# Nanobody design against a Catonella glutaredoxin domain-containing protein

The target was a glutaredoxin domain-containing protein from Catonella.

Target sequence: MITIYGSAMCPDCQNCKYNFDKYGVEYKFLDVHTNLQYLKEFLYHRDTNPVFDRLKKVYDICYPACIDEDGTVFTDWETYLRNKGLEPVYLA

Starting nanobody, numbered sequentially along the chain: DVQLVESGGGLVQPGGSLRLSCAASGRTGSILGMGWFRQAPGKEREFVVAILWDGSTKDAVSLEGRFTISRDNAKNTVYLQINSLRPEDTAVYYCASSRRDSIYVFEEEDLLDYWGQGTLVTVSS

Structure prediction before any mutation:
């Protein structure tokens, strides 16, 4: 089960959830705007994992932050799907 | 995939104006921003102006506001209006798109996902 930190208002988070639902990827979505503990957990990952370094330099908020069961942190959910042979789709 | 096609380039006289178009097709739902770059002969490609899905824009400070971006959401098309054209504006103009929700991504070219082939603007000297 993948843990996702993000916002329900974020288009990239919306597309991520849509694809994980479509392809049966099990996840839980933690909206950081509803719970300060979720925000603190998100910030820990954002500020300690190098996958976010280039995005932070361009003031990207870095949603979604995805944490796999093995502790692997990623934000590029499209590449995650493609590595499994699944093609991303996008909400219009 | 996303495909970007620029049009509207050509030969113009100094002081004139020109409007370029960039039409996006394919998986356009992935696009959160679009922007314009240019590359003059013998120079590095440089940022011109960009627009995000929420309507926010950013232009290169050095261009003194002569370059304005607008978007037609129904057509998945952005436009570049170039005013008060100068000979130094002679360049190939490129459209690029981003899936990132940040206008500042357009200052970091290798974070941009797709590029058009470019359209040439020549300002006579």
């Amino acid at each position: 089960m993948i843990t996702i930190y993000g916002s329900a208002m974020c288009p990239d988070c919306q597309n991520c959830k849509y694809n994980f639902d479509k392809y049966g990827v099990e996840y839980k979505f933690l909206d950081v705007h509803t719970n300060l503990q979720y925000l603190k957990e998100f910030l820990y990952h954002r500020d300690t994992n190098p996958v976010f370094d280039r995005l932070k330099k361009v003031y990207d908020i870095c949603y979604p932050a995805c944490i796999d069961e093995d502790g692997t942190v990623f934000t590029d959910w499209e590449t995650y799907l493609r590595n499994k042979g699944l093609e991303p789709v996008y909400l219009a | 995939d996303v495909q970007l096609v620029e049009s509207g380039g050509g030969l113009v006289q100094p002081g004139g104006s020109l409007r370029l178009s960039c039409a996006a097709s394919g998986r356009t739902g992935s696009i959160l921003g679009m922007g314009w770059f240019r590359q003059a002969p013998g120079k590095e490609r440089e940022f011109v102006v960009a627009i995000l899905w929420d309507g926010s824009t950013k232009d290169a400070v050095s261009l003194e506001g002569r370059f304005t971006i607008s978007r037609d959401n129904a057509k998945n098309t952005v436009y570049l209006q170039i005013n008060s054209l100068r000979p130094e504006d002679t360049a190939v103009y490129y459209c690029a798109s981003s899936r990132r929700d940040s206008i500042y991504v357009f200052e970091e070219e290798d974070l941009l996902d797709y590029w058009g082939q470019g359209t040439l603007v020549t300002v006579s000297s």

All structures and effects on binding described here were computed, not measured.

## Trial 1

The first change was L to R at position 111 in CDR3, where leucine rested against target V58. Predicted binding was about the same, so leucine stayed. Arginine kept the V58 contact and hydrogen-bonded to target R54's backbone, but brought two positive charges together, and binder D110 lost its salt bridge to R54. Gains and losses probably cancelled.

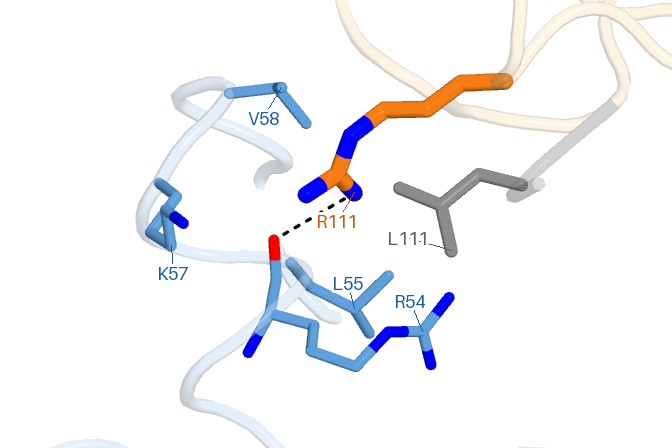
L to R at position 111 near target R54 and V58, with the old side chain gray, the new one orange and target residues blue. In every panel, a dashed line is a polar contact in that particular model; the text follows the consensus of the predictions, so the two can differ.

## Trial 2

Two CDR1 changes came together: G to S at position 29, which grazed target N15, Y90 and L91, and L to D at position 32, which lay against target P11. The calculation disfavored the pair. No reliable pose emerged, though charge may suit the nonpolar P11 poorly.

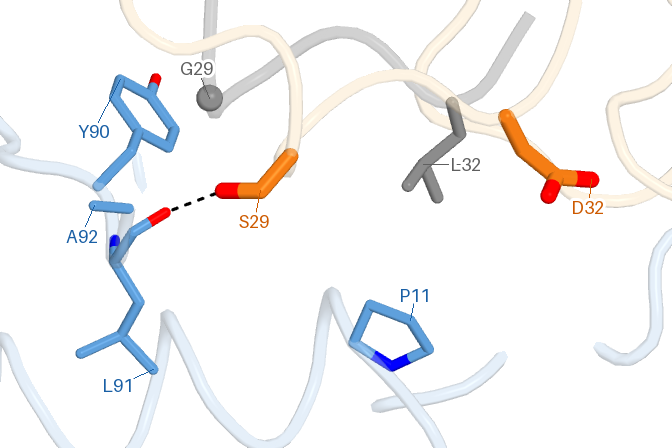
G to S at position 29 and L to D at position 32, with target P11, Y90 and L91.

## Trial 3

Next came S to G at position 102 in CDR3. Serine hydrogen-bonded to target V58's backbone and touched D60. Predicted binding was weaker. The pose became uncertain, plausibly because glycine lacks the hydroxyl and loosens the loop.

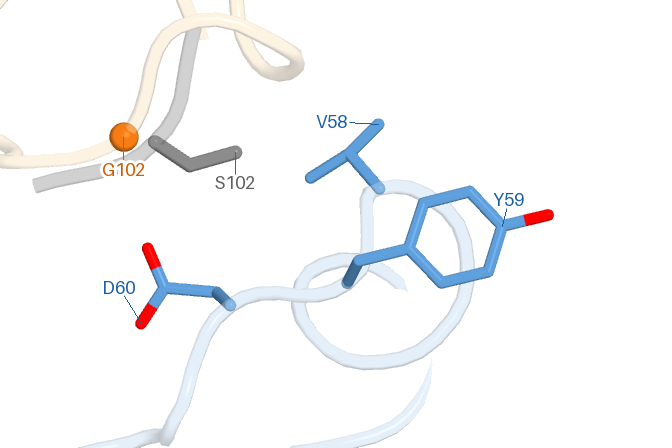
S to G at position 102, with target V58, Y59 and D60.

## Trial 4

This trial combined R to N at position 99 with S to R at position 102, both in CDR3. Arginine formed salt bridges with target D76 and E78, while serine contacted target V58 and D60. The variant was less likely to bind, by the model. Without a dependable pose, neither change could be singled out.

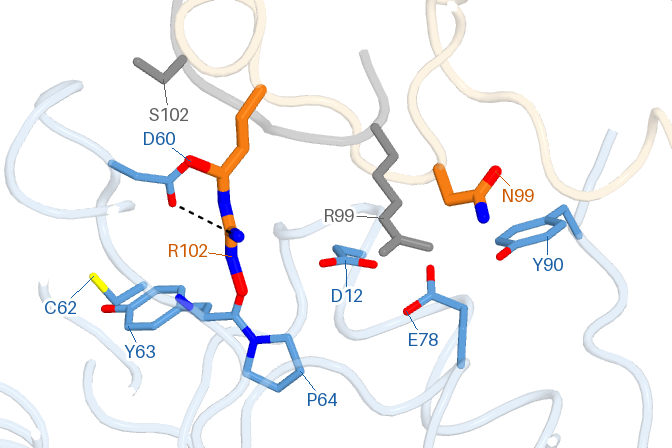
R to N at position 99 and S to R at position 102, with target D60, Y63 and E78.

## Trial 5

The change was L to F at position 111, replacing the leucine on target V58. Predicted binding was stronger, making this the best design so far. Phenylalanine packed against both R54 and V58 of the target, and binder V105 also reached V58. The broader nonpolar cover apparently outweighed losing binder D110's salt bridge.

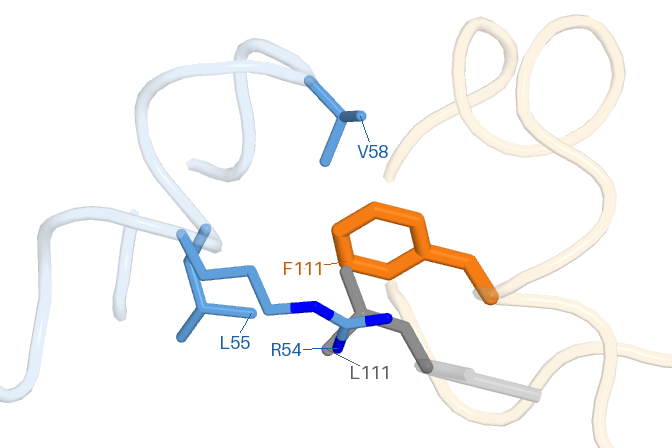
L to F at position 111, with target R54, L55 and V58.

## Trial 6

R to D at position 27 in CDR1 accompanied Y to W at position 104 in CDR3. Arginine touched target Y90 and paired with E87, but sat near the positive R82; tyrosine lay against target Y59. The calculation favored the pair, and both were kept. Aspartate still touched Y90, and tryptophan Y59. Reduced repulsion or a larger ring could explain the gain.

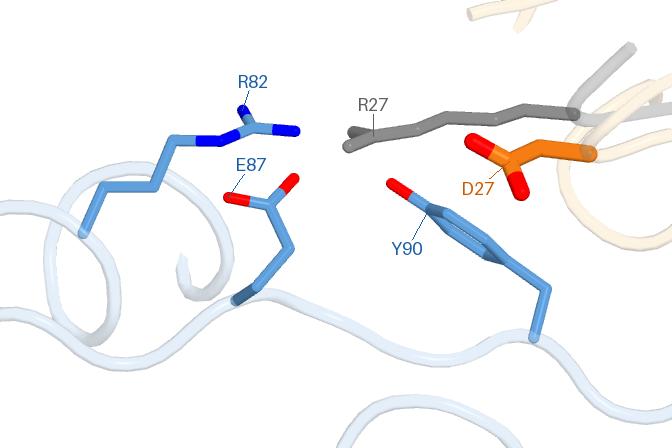
R to D at position 27, with target R82, E87 and Y90.

## Trial 7

Here L to P at position 32 joined S to Y at position 102. Leucine now only brushed target P11, while serine still contacted target V58 and D60. The variant was predicted to bind far worse and had no trustworthy pose. Proline may have distorted CDR1, or tyrosine crowded the serine's site.

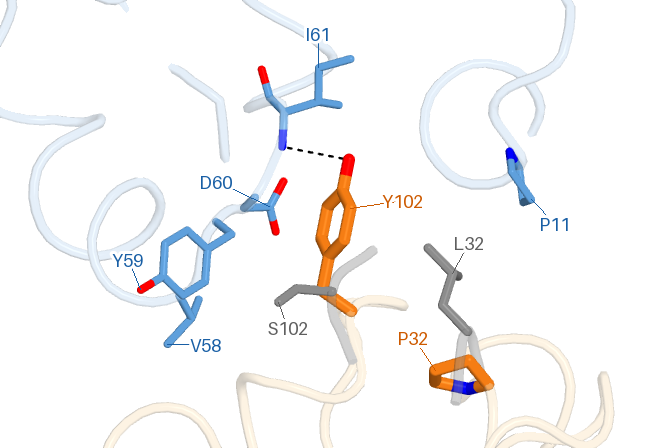
L to P at position 32 and S to Y at position 102, with target P11, V58 and D60.

## Trial 8

G to P at position 29 replaced a glycine whose backbone now hydrogen-bonded to target N15. Predicted binding was weaker. Proline packed against target Y90, L91 and A92, but the hydrogen bond disappeared, suggesting that backbone geometry mattered more than added packing.

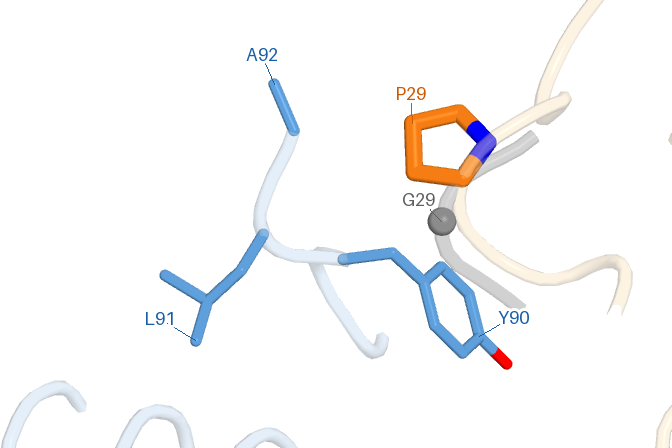
G to P at position 29, with target Y90, L91 and A92.

## Trial 9

The change was R to Y at position 100 in CDR3, where arginine touched target L55 and formed a salt bridge with D60. This design was more likely to bind, by the model, and became the best design so far. Tyrosine retained the L55 contact and hydrogen-bonded to target R54. A neutral ring with a polar tip probably suited that leucine and arginine better.

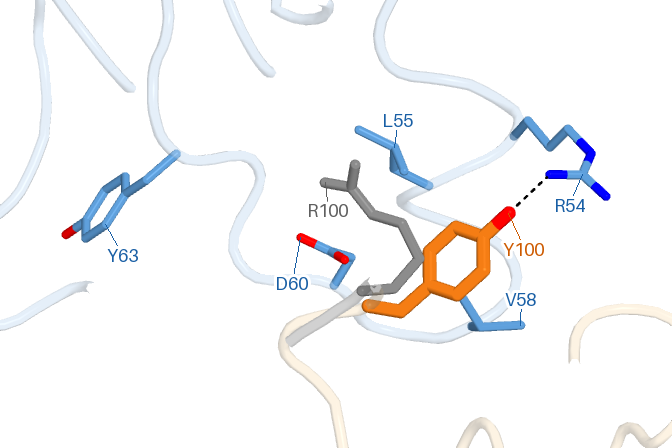
R to Y at position 100, with target R54, L55 and D60.

## Trial 10

Two CDR3 changes followed: R to K at position 99, which had a salt bridge to target E78, and V to A at position 105, which touched target V58. Predicted binding was stronger, and both carried forward. Lysine scarcely reached E78, alanine still touched V58, and binder D110 gained a backbone hydrogen bond with target R54. The loop may have settled better, though neither change was tested alone.

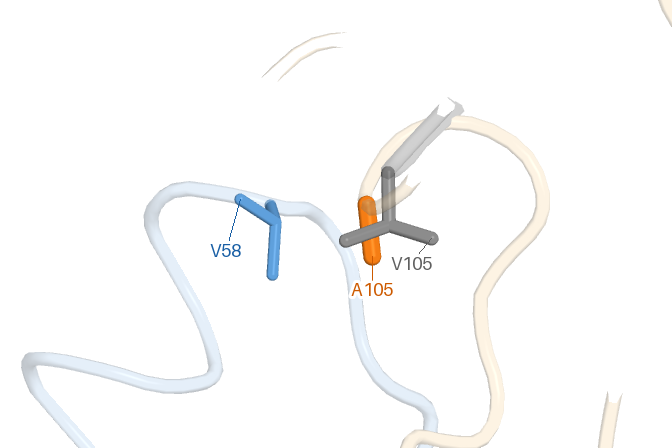
V to A at position 105, with target V58.

## Trial 11

D to N at position 101 altered a CDR3 residue that made backbone hydrogen bonds with target D60 and I61 and packed against I61. Predicted binding was essentially unchanged, so aspartate stayed. Asparagine kept all these contacts, suggesting the charge mattered little.

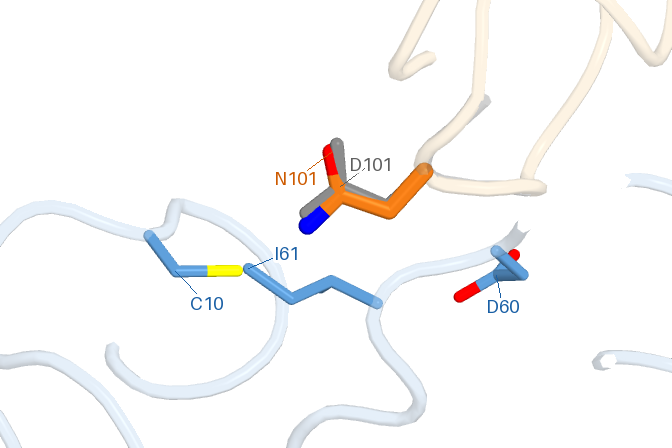
D to N at position 101, with target C10, D60 and I61.

## Trial 12

In CDR1, S to N at position 30 replaced a serine lying against target Y90. The calculation disfavored it. Asparagine still touched Y90, but binder D27 no longer did, perhaps because the larger side chain shifted the loop.

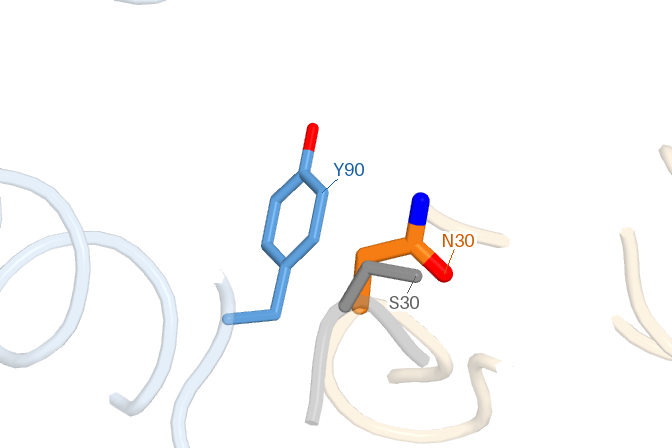
S to N at position 30, with target Y90.

## Trial 13

F to D at position 111 replaced the ring covering target R54 and V58. Predicted binding was much weaker. Aspartate hardly reached V58 and formed no salt bridge with R54. Binder A105 and E108 also lost V58, and binder S102 lost its packing against target D60, suggesting that a bulky residue here supported the surrounding contacts.

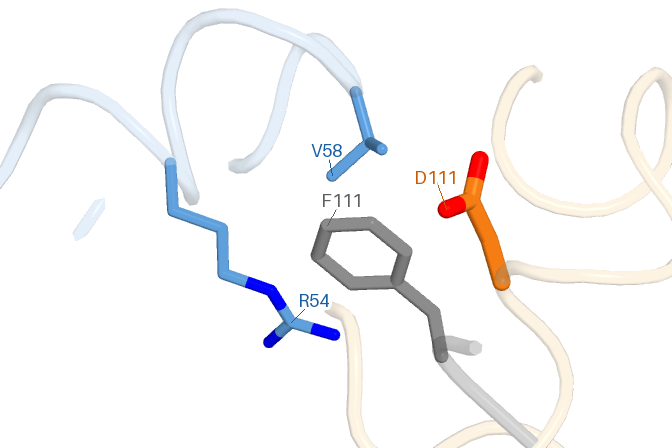
F to D at position 111, with target R54 and V58.

## Trial 14

S to Y at position 30 was paired with E to V at position 108 in CDR3. The old residues touched target Y90 and V58, respectively. The calculation strongly disfavored the combination. With no reliable pose, the cause remained unclear, although extra bulk at position 30 was again a candidate.

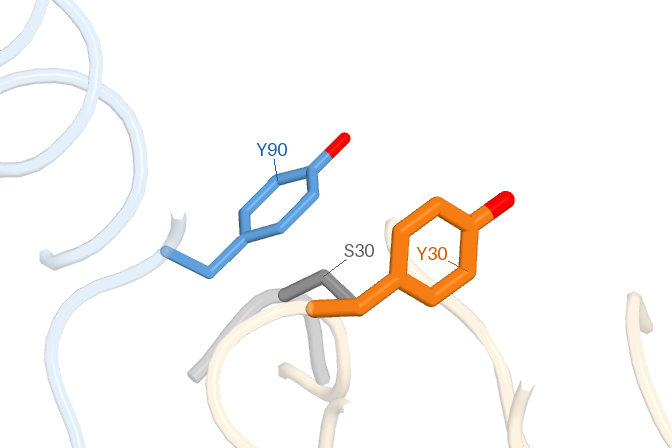
S to Y at position 30, with target Y90.

## Trial 15

The changes were S to E at position 102 and D to N at position 110, both in CDR3. Serine contacted target V58 and D60, and aspartate shared a backbone hydrogen bond with target R54. The variant was far less likely to bind, by the model. Its pose was uncertain, but glutamate could have been repelled by D60.

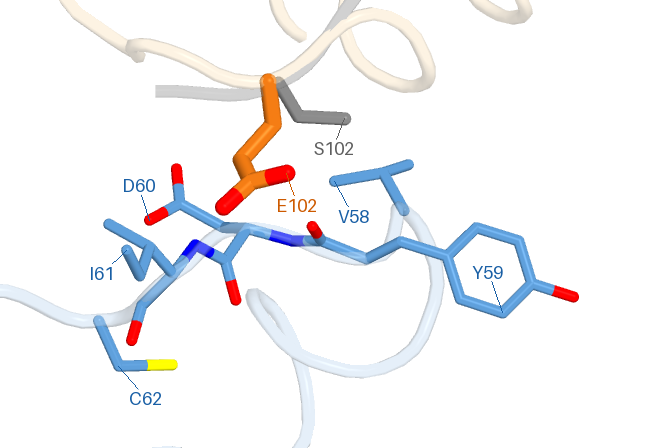
S to E at position 102, overlaid on the earlier design's pose, with target V58, D60 and I61.

## Trial 16

L to V at position 32 came with E to W at position 108. Leucine rested on target P11 and glutamate on target V58. Predicted binding was far weaker, and no convincing pose emerged. Valine may have been too short, or tryptophan too bulky.

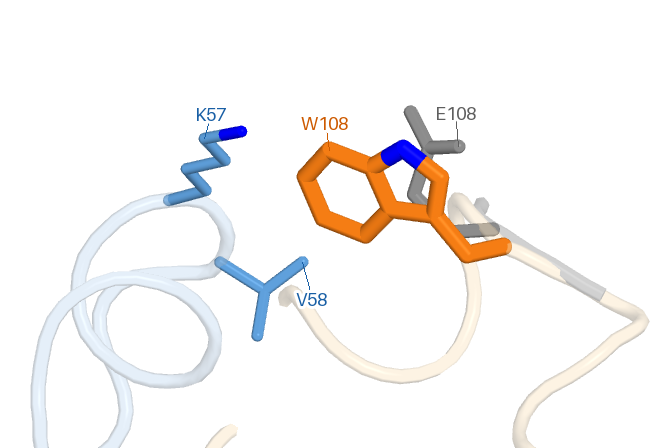
E to W at position 108, overlaid on the earlier design's pose, with target K57 and V58.

## The overall best design

The design from trial 10 was best overall, carrying D27, K99, Y100, W104, A105 and F111. It was predicted to bind far better than the start, with a confidently modelled interface.

Final sequence: DVQLVESGGGLVQPGGSLRLSCAASGDTGSILGMGWFRQAPGKEREFVVAILWDGSTKDAVSLEGRFTISRDNAKNTVYLQINSLRPEDTAVYYCASSKYDSIWAFEEEDFLDYWGQGTLVTVSS

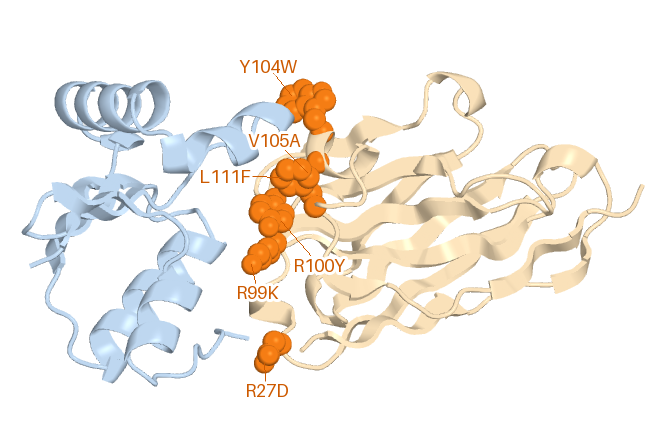
The final complex, with the target pale blue, the binder pale orange and side chains differing from the start as orange spheres.

## What this target wants from a binder

The predictions favored CDR3 covering target R54 to I61. Aromatic residues suited binder position 111, against R54 and V58, and position 100, where tyrosine combined packing on L55 with a hydrogen bond to R54. Binder W104 on target Y59 and A105 on V58 also fitted, though each arrived with another change. Salt bridges were often dispensable.

The calculation also favored small residues with hydrogen bonds involving backbone: binder G29 to target N15, and binder S102 to target V58. Position 101 accepted aspartate or asparagine. Binder S30 and D27 lay against target Y90, while binder L32 and the unvaried W53 covered target P11.

The predictions argued against aspartate at binder position 111, proline at 29, larger residues at 30 and replacing S102. Changes at 32 and 108 were disfavored too, but only in pairs, so their individual roles remained uncertain.